# Substitutions in a minibinder against a Listeriaceae phage protein

The surface covered by this binder, on a phage protein from Listeriaceae, was mostly helical. Methionine, leucine and phenylalanine side chains offered nonpolar patches, bordered by glutamates and other polar residues. The binder was an 86-residue minibinder with three helices.

Target sequence: MGFTVNIGEKAYEVKANFRMVQDVENNLSTIKDGVNNLDGARILYMSIQNESINALVNIIQYGINRNVRPGVNEIEDFLDQKMQSEEDIETMFSLALGCLEESGFFKQARTQLIQQLEAEKNTQEMAEEFKKRGAKGLETISKLSKPAVDTTLISNQ

Starting binder: SILEELKSVIDFMLKVIDKNGGEGSSSFKRLKRKVKRFQEMVNSLDDDEEDDEEVEELVEMLQKLLLNLKIVILYSKLQRRRRRRR

Computed backbone of the complex, before any changes:
Amino acid sequence: MGFTVNIGEKAYEVKANFRMVQDVENNLSTIKDGVNNLDGARILYMSIQNESINALVNIIQYGINRNVRPGVNEIEDFLDQKMQSEEDIETMFSLALGCLEESGFFKQARTQLIQQLEAEKNTQEMAEEFKKRGAKGLETISKLSKPAVDTTLISNQ
Amino acid sequence: SILEELKSVIDFMLKVIDKNGGEGSSSFKRLKRKVKRFQEMVNSLDDDEEDDEEVEELVEMLQKLLLNLKIVILYSKLQRRRRRRR
């Protein structure tokens, strides 16, 4: 599923479909020795999570059908007008992230990014600390969801 | 309690953000605001009024913030590599 932006007097649908992924890989990927690394979707996803304003421009630009796509300046002006508060900024990034997260075409990019994160030493150390704390929380949730009546009957046996 | 475990993880997240926040990135500042708002929401909850759906939503929100933090840290490392290559 995507989202709608009103630029000027026109409404546009922003969708993370196959064509968008092609545009993103062709235009945002790193190039090494003349070879496209095809990491553009991963870069875009990471940039949205980092709340890069340029990433919002890219999602809107490439997520709108090429035949009706507004110019970059129009998209930038739209964002200038729309993003007047911290809450507006957070809303726009939440819409953009949701758009990518619901797309099957970005699933591989998200998986590759998670694998890249797991290879980082400090992320591994941080993940172990969070797992310890999360594991305790998960046990507490399980105990709270058990019916008190059933627990009492078992104890009295 | 679940709220105490969430508070503990939130406190650790804030320490990690503060440790990395001296790099001047607005991304750490905005993430800190999100985590503090989540902390305030968790602190406002009464242990006796939580149900399974509320707890599940809180855990999902925490997991999203955790992924966001990992990504912001990685992004910060990649920006430093770019500046060194100039």
């Amino acid at each position: 599923m995507g989202f709608t932006v009103n630029i000027g007097e026109k409404a546009y649908e922003v969708k993370a479909n196959f064509r968008m992924v092609q545009d993103v890989e062709n235009n945002l990927s790193t190039i090494k020795d003349g070879v496209n690394n095809l990491d553009g979707a991963r870069i875009l996803y990471m940039s949205i999570q980092n709340e890069s304003i340029n990433a919002l421009v890219n999602i809107i630009q490439y997520g709108i059908n090429r035949n009706v796509r507004p110019g970059v300046n129009e998209i930038e002006d739209f964002l200038d007008q729309k993003m007047q508060s911290e809450e507006d900024i957070e809303t726009m990034f939440s819409l953009a992230l949701g758009c990518l997260e619901e797309s099957g075409f970005f699933k591989q990019a998200r998986t590759q990014l998670i694998q890249q994160l797991e290879a980082e030493k400090n992320t591994q150390e941080m993940a172990e600390e969070f797992k310890k704390r999360g594991a305790k929380g998960l046990e507490t949730i399980s105990k709270l969801s058990k019916p008190a009546v059933d627990t009492t009957l078992i104890s009295n046996q | 309690s679940i709220l105490e475990e969430l508070k503990s993880v939130i406190d650790f997240m804030l320490k990690v953000i503060d440790k990395n926040g001296g790099e001047g990135s607005s991304s750490f500042k905005r993430l800190k605001r999100k985590v503090k708002r989540f902390q305030e929401m968790v602190n406002s909850l009464d242990d006796d009024e939580e149900d399974d759906e509320e707890v599940e939503e809180l855990v999902e929100m925490l997991q999203k913030l955790l992924l966001n933090l990992k990504i912001v840290i990685l992004y910060s490392k990649l920006q430093r590599r770019r500046r060194r290559r100039r």

All structures and effects here came from computer prediction, and none was measured. A script chose the substitutions, applying each trial to the current lead, which at first was the starting binder.

1. The p.Arg30Val + p.Lys70Arg + p.Val72Ala variant showed greatly reduced predicted binding. In the starting binder, Arg30 on helix 2 formed a salt bridge with target Glu51. On helix 3, Lys70 lay against target Leu117 and Thr123, and Val72 against target Asn50. The variant could not be placed reliably, and the damage could not be assigned to any one substitution.

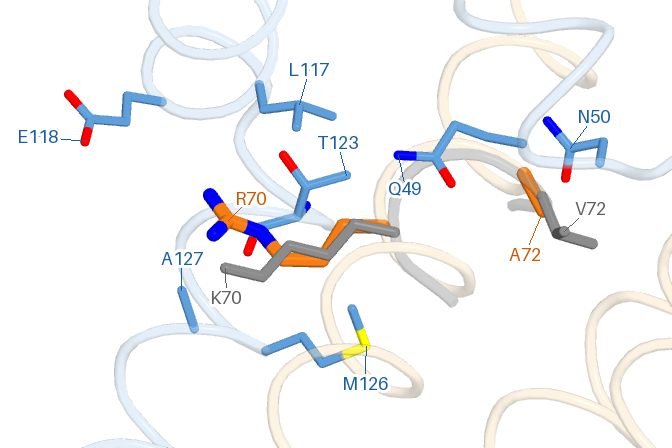
The p.Lys70Arg and p.Val72Ala sites near target Asn50, Leu117 and Thr123, with old side chains gray, new ones orange and target residues blue. The close-ups each come from a single predicted structure, whose polar contacts are dashed; a bond that most other predictions lack is treated as absent in the text.

2. For the p.Ser1Lys variant, the predicted strength of binding fell. Neither residue made steady target contact from the binder's N-terminus. Contacts vanished elsewhere, including binder Lys77's salt bridge to target Glu120, but nothing local explained why. The starting binder remained the current lead.

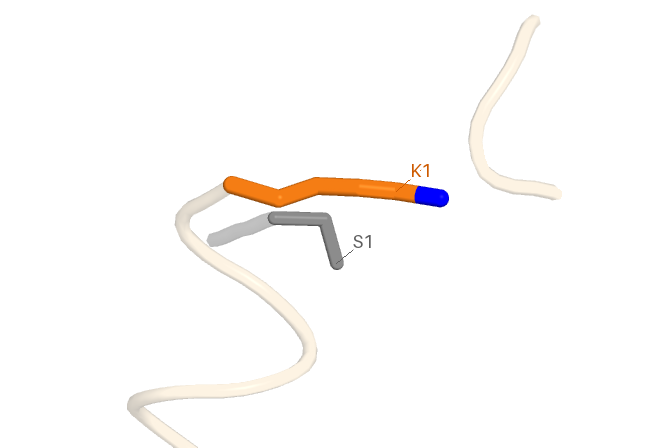
The p.Ser1Lys site, with the old binder laid onto the new pose and no target residue close enough to draw.

3. In the p.Asp52Asn + p.Leu66Gln + p.Val72Ser variant, the modelled interaction was strengthened, making it the current lead. All three sites were on helix 3. Position 52 made no steady target contact before or after, and Gln66 rested on target Phe130 as leucine had. Ser72 hydrogen-bonded to target Asn50, which valine had only leaned against, and helix 1 gained contacts too. Pairing a hydroxyl with an amide may have helped, though no trial isolated it.

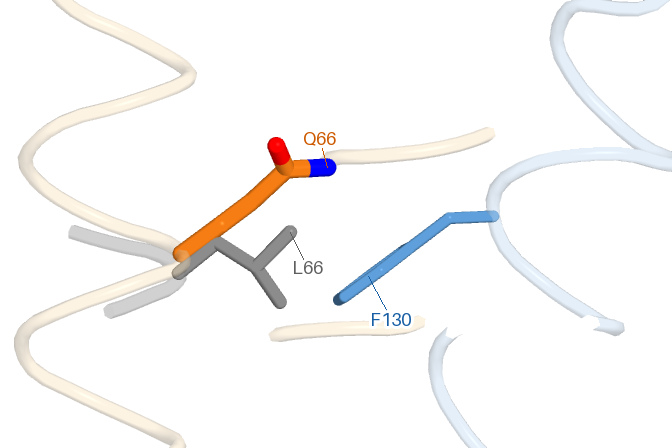
The p.Leu66Gln site beside target Phe130.

4. In the p.Glu5Leu variant, the binder's predicted hold was weaker. From helix 1, Glu5 had hydrogen-bonded to the backbone of target Lys136, Gly137 and Leu138. Leucine kept only a nonpolar contact with Leu138, and binder Ser8 lost touch with target Arg133. A carboxylate can accept hydrogen bonds from exposed backbone amides, which probably explained the preference for glutamate.

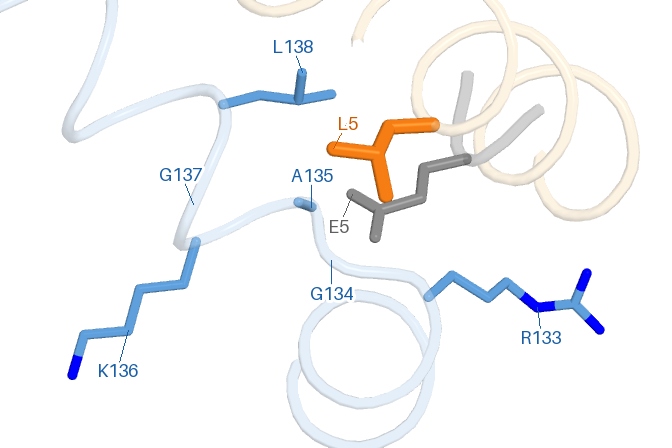
The p.Glu5Leu site beside target Lys136, Gly137 and Leu138.

5. The p.Tyr75Ser variant showed much poorer computed binding. The Tyr75 ring on helix 3 had covered target Met46, Ser47 and Asn50, and with serine no dependable complex emerged. Keeping a hydroxyl was not enough, suggesting that the broad aromatic surface mattered.

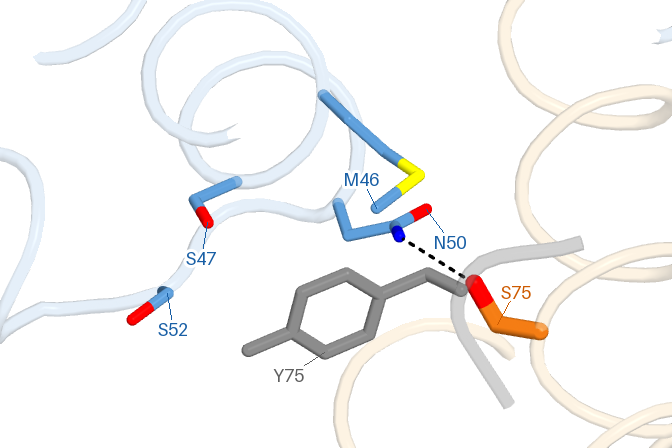
The p.Tyr75Ser site with target Met46, Ser47, Asn50 and Ser52.

6. For the p.Glu56Ala variant, the predicted strength of binding stayed about the same. Glu56 on helix 3 had no steady partner on the target, and alanine only grazed target Ile141 and Ser145. Helix 2 picked up contacts without a clear benefit. The position seemed peripheral, and the substitution was not carried forward.

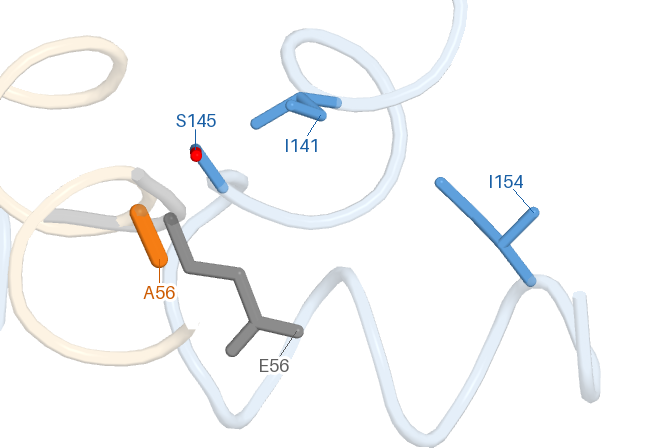
The p.Glu56Ala site near target Ile141 and Ser145.

7. In the p.Leu67Met variant, the modelled interaction was weakened. Leu67 on helix 3 had brushed target Tyr45, Gln49, Arg110 and Leu117, whereas methionine brushed Ile114 and Leu117. Binder Lys70 also came away from target Phe130. The more flexible chain may have fitted less well, but such faint contacts explained little.

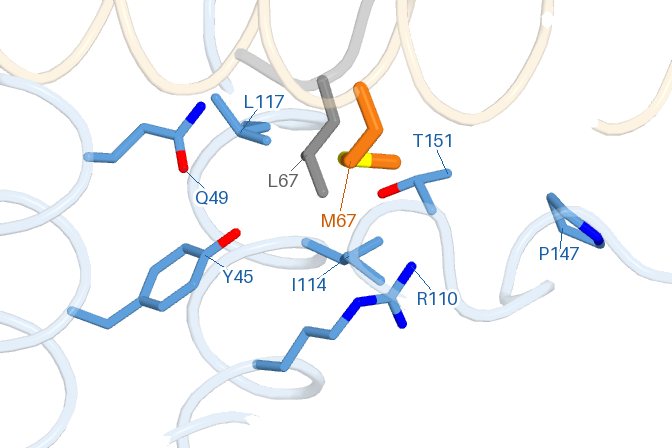
The p.Leu67Met site among target Tyr45, Gln49, Arg110, Ile114 and Leu117.

8. In the p.Ser27Lys + p.Arg37Ala + p.Lys77Arg variant, the binder's predicted hold was far weaker. On helix 2, Ser27 had hydrogen-bonded to target Asn50 and Arg37 had paired with target Glu90, while Lys77 on helix 3 had paired with target Glu120. The variant's position on the target was uncertain. Crowding at Asn50 or the missing charge near Glu90 could have contributed, but the effects were inseparable.

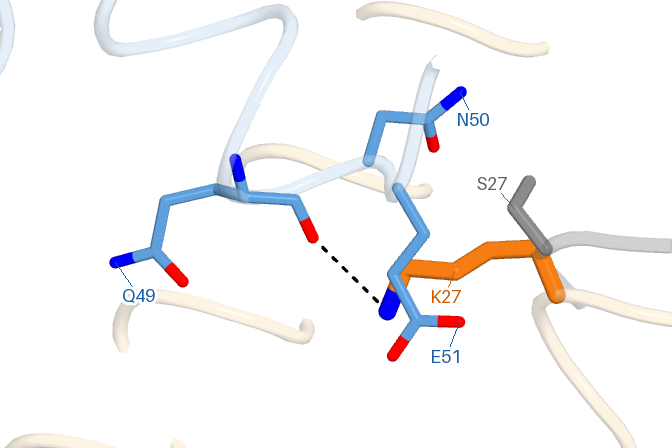
The p.Ser27Lys site beside target Gln49, Asn50 and Glu51.

9. The p.Leu74Thr variant showed sharply reduced predicted binding. Leu74 had reached from helix 3 to target Met46, Gln116, Leu117 and Glu120, and its replacement left no trustworthy binding mode. Threonine is shorter, more polar and less suited to helices, so it probably could not fill this partly nonpolar site.

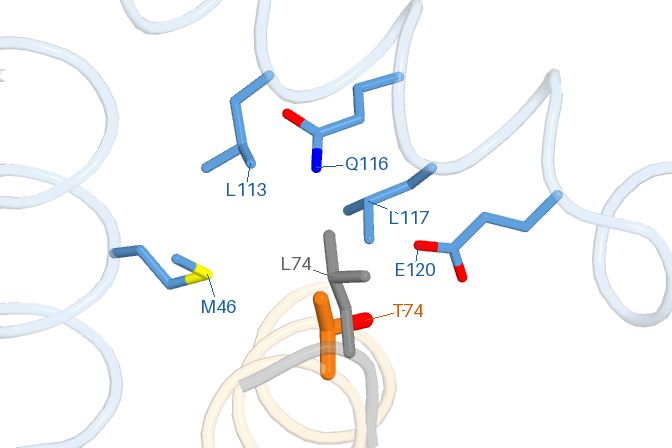
The p.Leu74Thr site with target Met46, Gln116, Leu117 and Glu120.

10. For the p.Ser8Val variant, the computed strength of binding declined. Ser8 on helix 1 had hydrogen-bonded to target Arg133. Valine still touched the arginine but made no such bonds, and other helix 1 contacts slipped, including Phe12's with target Met126. The small polar residue may have helped seat the whole helix.

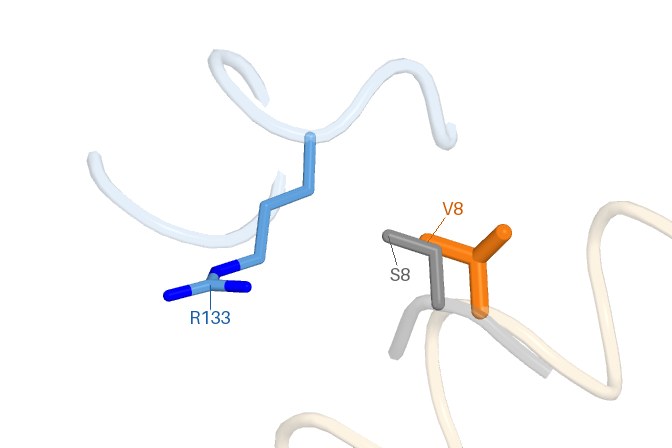
The p.Ser8Val site beside target Arg133.

11. In the p.Lys77Ile variant, the predicted interaction was strengthened, and this became the current lead. Lysine's salt bridge to target Glu120 gave way to isoleucine nestling against target Glu120 and Asn122. Binder Arg81, one turn further along helix 3, took over the salt bridge. Despite some lost contacts elsewhere, the design apparently profited from adding packing while keeping a charged partner for Glu120.

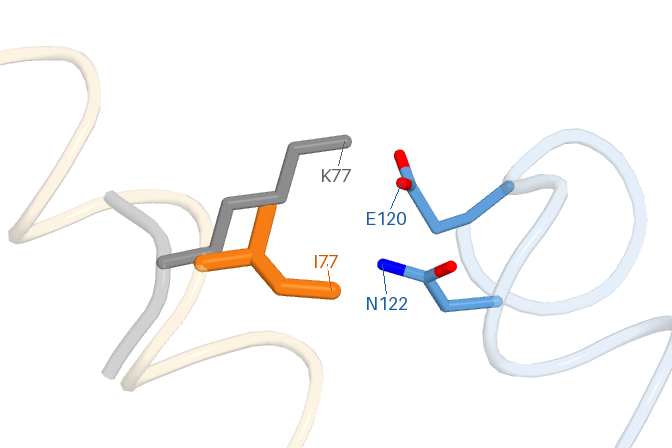
The p.Lys77Ile site beside target Glu120 and Asn122.

12. In the p.Ile77Tyr variant, the binder's modelled hold was much weaker. Tyrosine still met target Glu120 but no longer Asn122, and distant binder Glu5 lost its hydrogen bond to the backbone of target Lys136. The ring may have been too bulky for the spot and shifted the binder. Ile77 stayed.

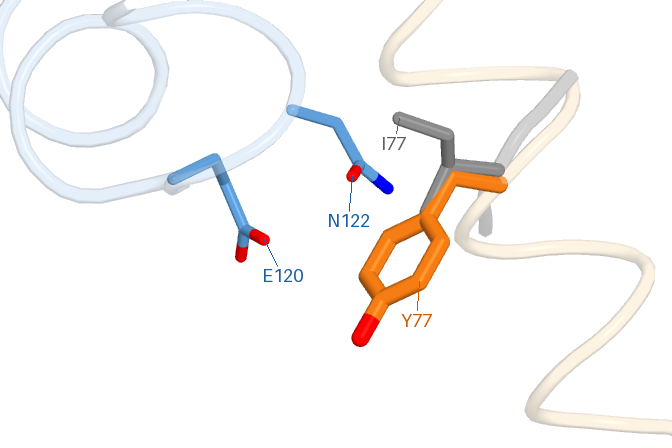
The p.Ile77Tyr site beside target Glu120 and Asn122.

13. The p.Phe12Tyr variant showed improved predicted binding and became the current lead. Both rings sat on helix 1 against target Met126, Glu129, Phe130 and Arg133. The added hydroxyl might have suited the charged rim of this patch, but no new hydrogen bond appeared, so the contacts left the gain unexplained.

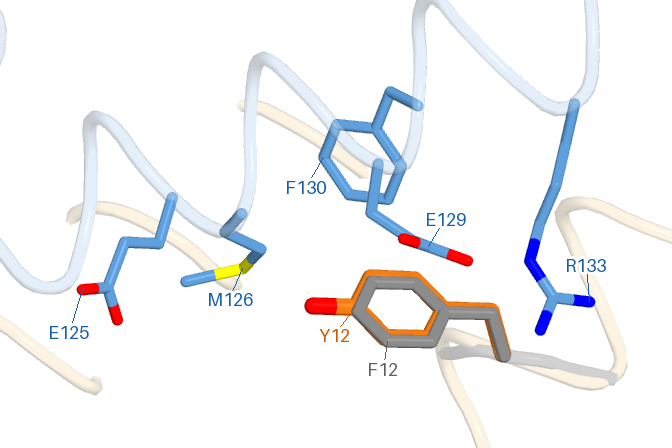
The p.Phe12Tyr site with target Met126, Glu129, Phe130 and Arg133.

14. For the p.Arg30Trp variant, the predicted strength of binding dropped steeply. Arg30 had bonded to both the carboxylate and the backbone of target Glu51 while touching target Ile89. With tryptophan, no convincing arrangement was found. As with the valine in trial 1, an uncharged residue had replaced the arginine, suggesting that this acidic region needed its charge and reach.

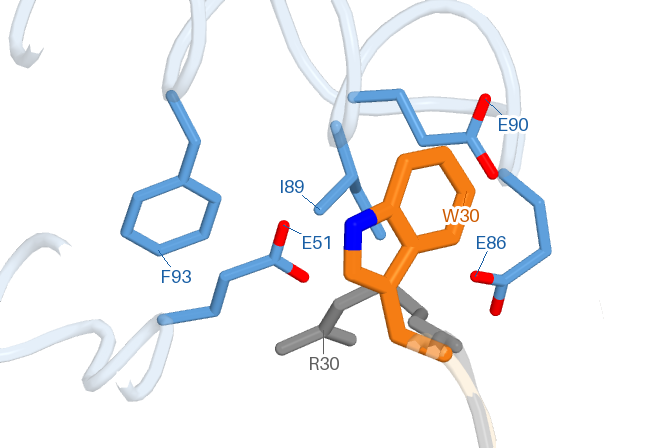
The p.Arg30Trp site near target Glu51 and Ile89, with the variant laid onto the earlier design's pose.

15. In the p.Gln63Asn + p.Leu74Gln + p.Arg81Lys variant, the computed interaction was weakened. Along helix 3, position 63 skimmed target Ser142 with either residue. Gln74 kept leucine's contacts with target Leu117 and Glu120 but lost Met46 and Gln116, and Lys81 did not maintain arginine's salt bridge to Glu120. Either loss could have mattered, although the first echoed the poor result with polar Thr74.

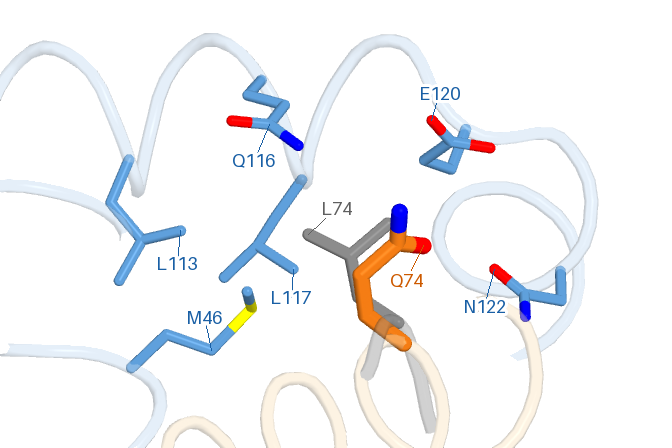
The p.Leu74Gln site with target Met46, Gln116, Leu117 and Glu120.

16. In the p.Asn68Lys variant, the binder's predicted hold was stronger, and the substitution was kept. Asn68 on helix 3 had hardly reached target Gln49. Lysine hydrogen-bonded to its side chain and backbone and formed a salt bridge with target Glu51, while binder Tyr75 gained a hydrogen bond to target Ser52. Extra length and positive charge probably let this position engage the polar edge.

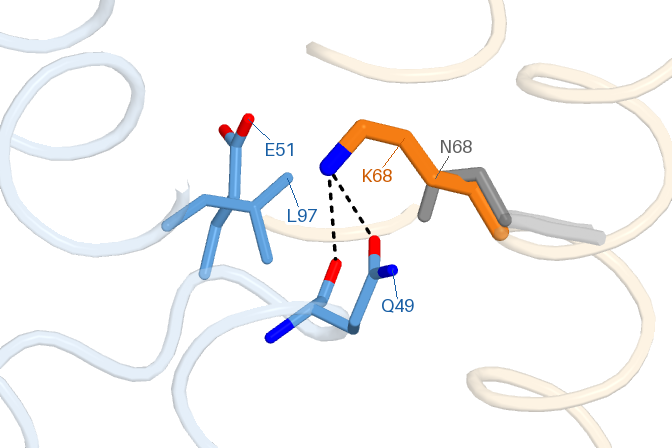
The p.Asn68Lys site beside target Gln49 and Glu51.

The best design overall came from trial 16 and carried p.Phe12Tyr + p.Asp52Asn + p.Leu66Gln + p.Asn68Lys + p.Val72Ser + p.Lys77Ile. Its predicted binding was far better than the starting binder's, and its interface was modelled with confidence.

Final binder: SILEELKSVIDYMLKVIDKNGGEGSSSFKRLKRKVKRFQEMVNSLDDDEEDNEEVEELVEMLQKLQLKLKISILYSILQRRRRRRR

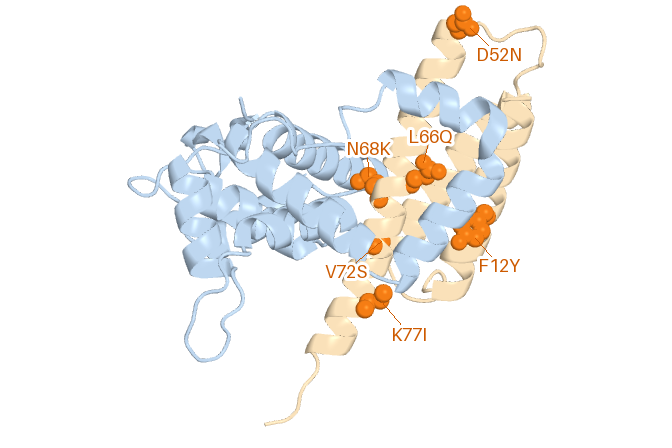
The final complex, with the target pale blue, the binder pale orange and side chains that differ from the start as orange spheres.

The predictions favored substantial hydrophobic side chains on helix 3, with Leu74 and Tyr75 over the target's Met46 patch and compact Ile77 beside target Glu120 and Asn122. On helix 1, they favored Tyr12 over target Met126 and Phe130, Glu5 for the backbone of target residues 136 to 138, and Ser8 for target Arg133.

They also favored long, positive side chains facing the target's glutamates, especially binder Arg30 and Lys68 at Glu51. Binder Arg37 at target Glu90, Arg81 at target Glu120, and Ser27 and Ser72 at target Asn50 completed the modelled polar edge, though none was tested alone. The changes to avoid, by these predictions, were smaller polar residues at binder positions 74 and 75, a bulky ring at 77, and nonpolar replacements for Glu5, Ser8 or Arg30.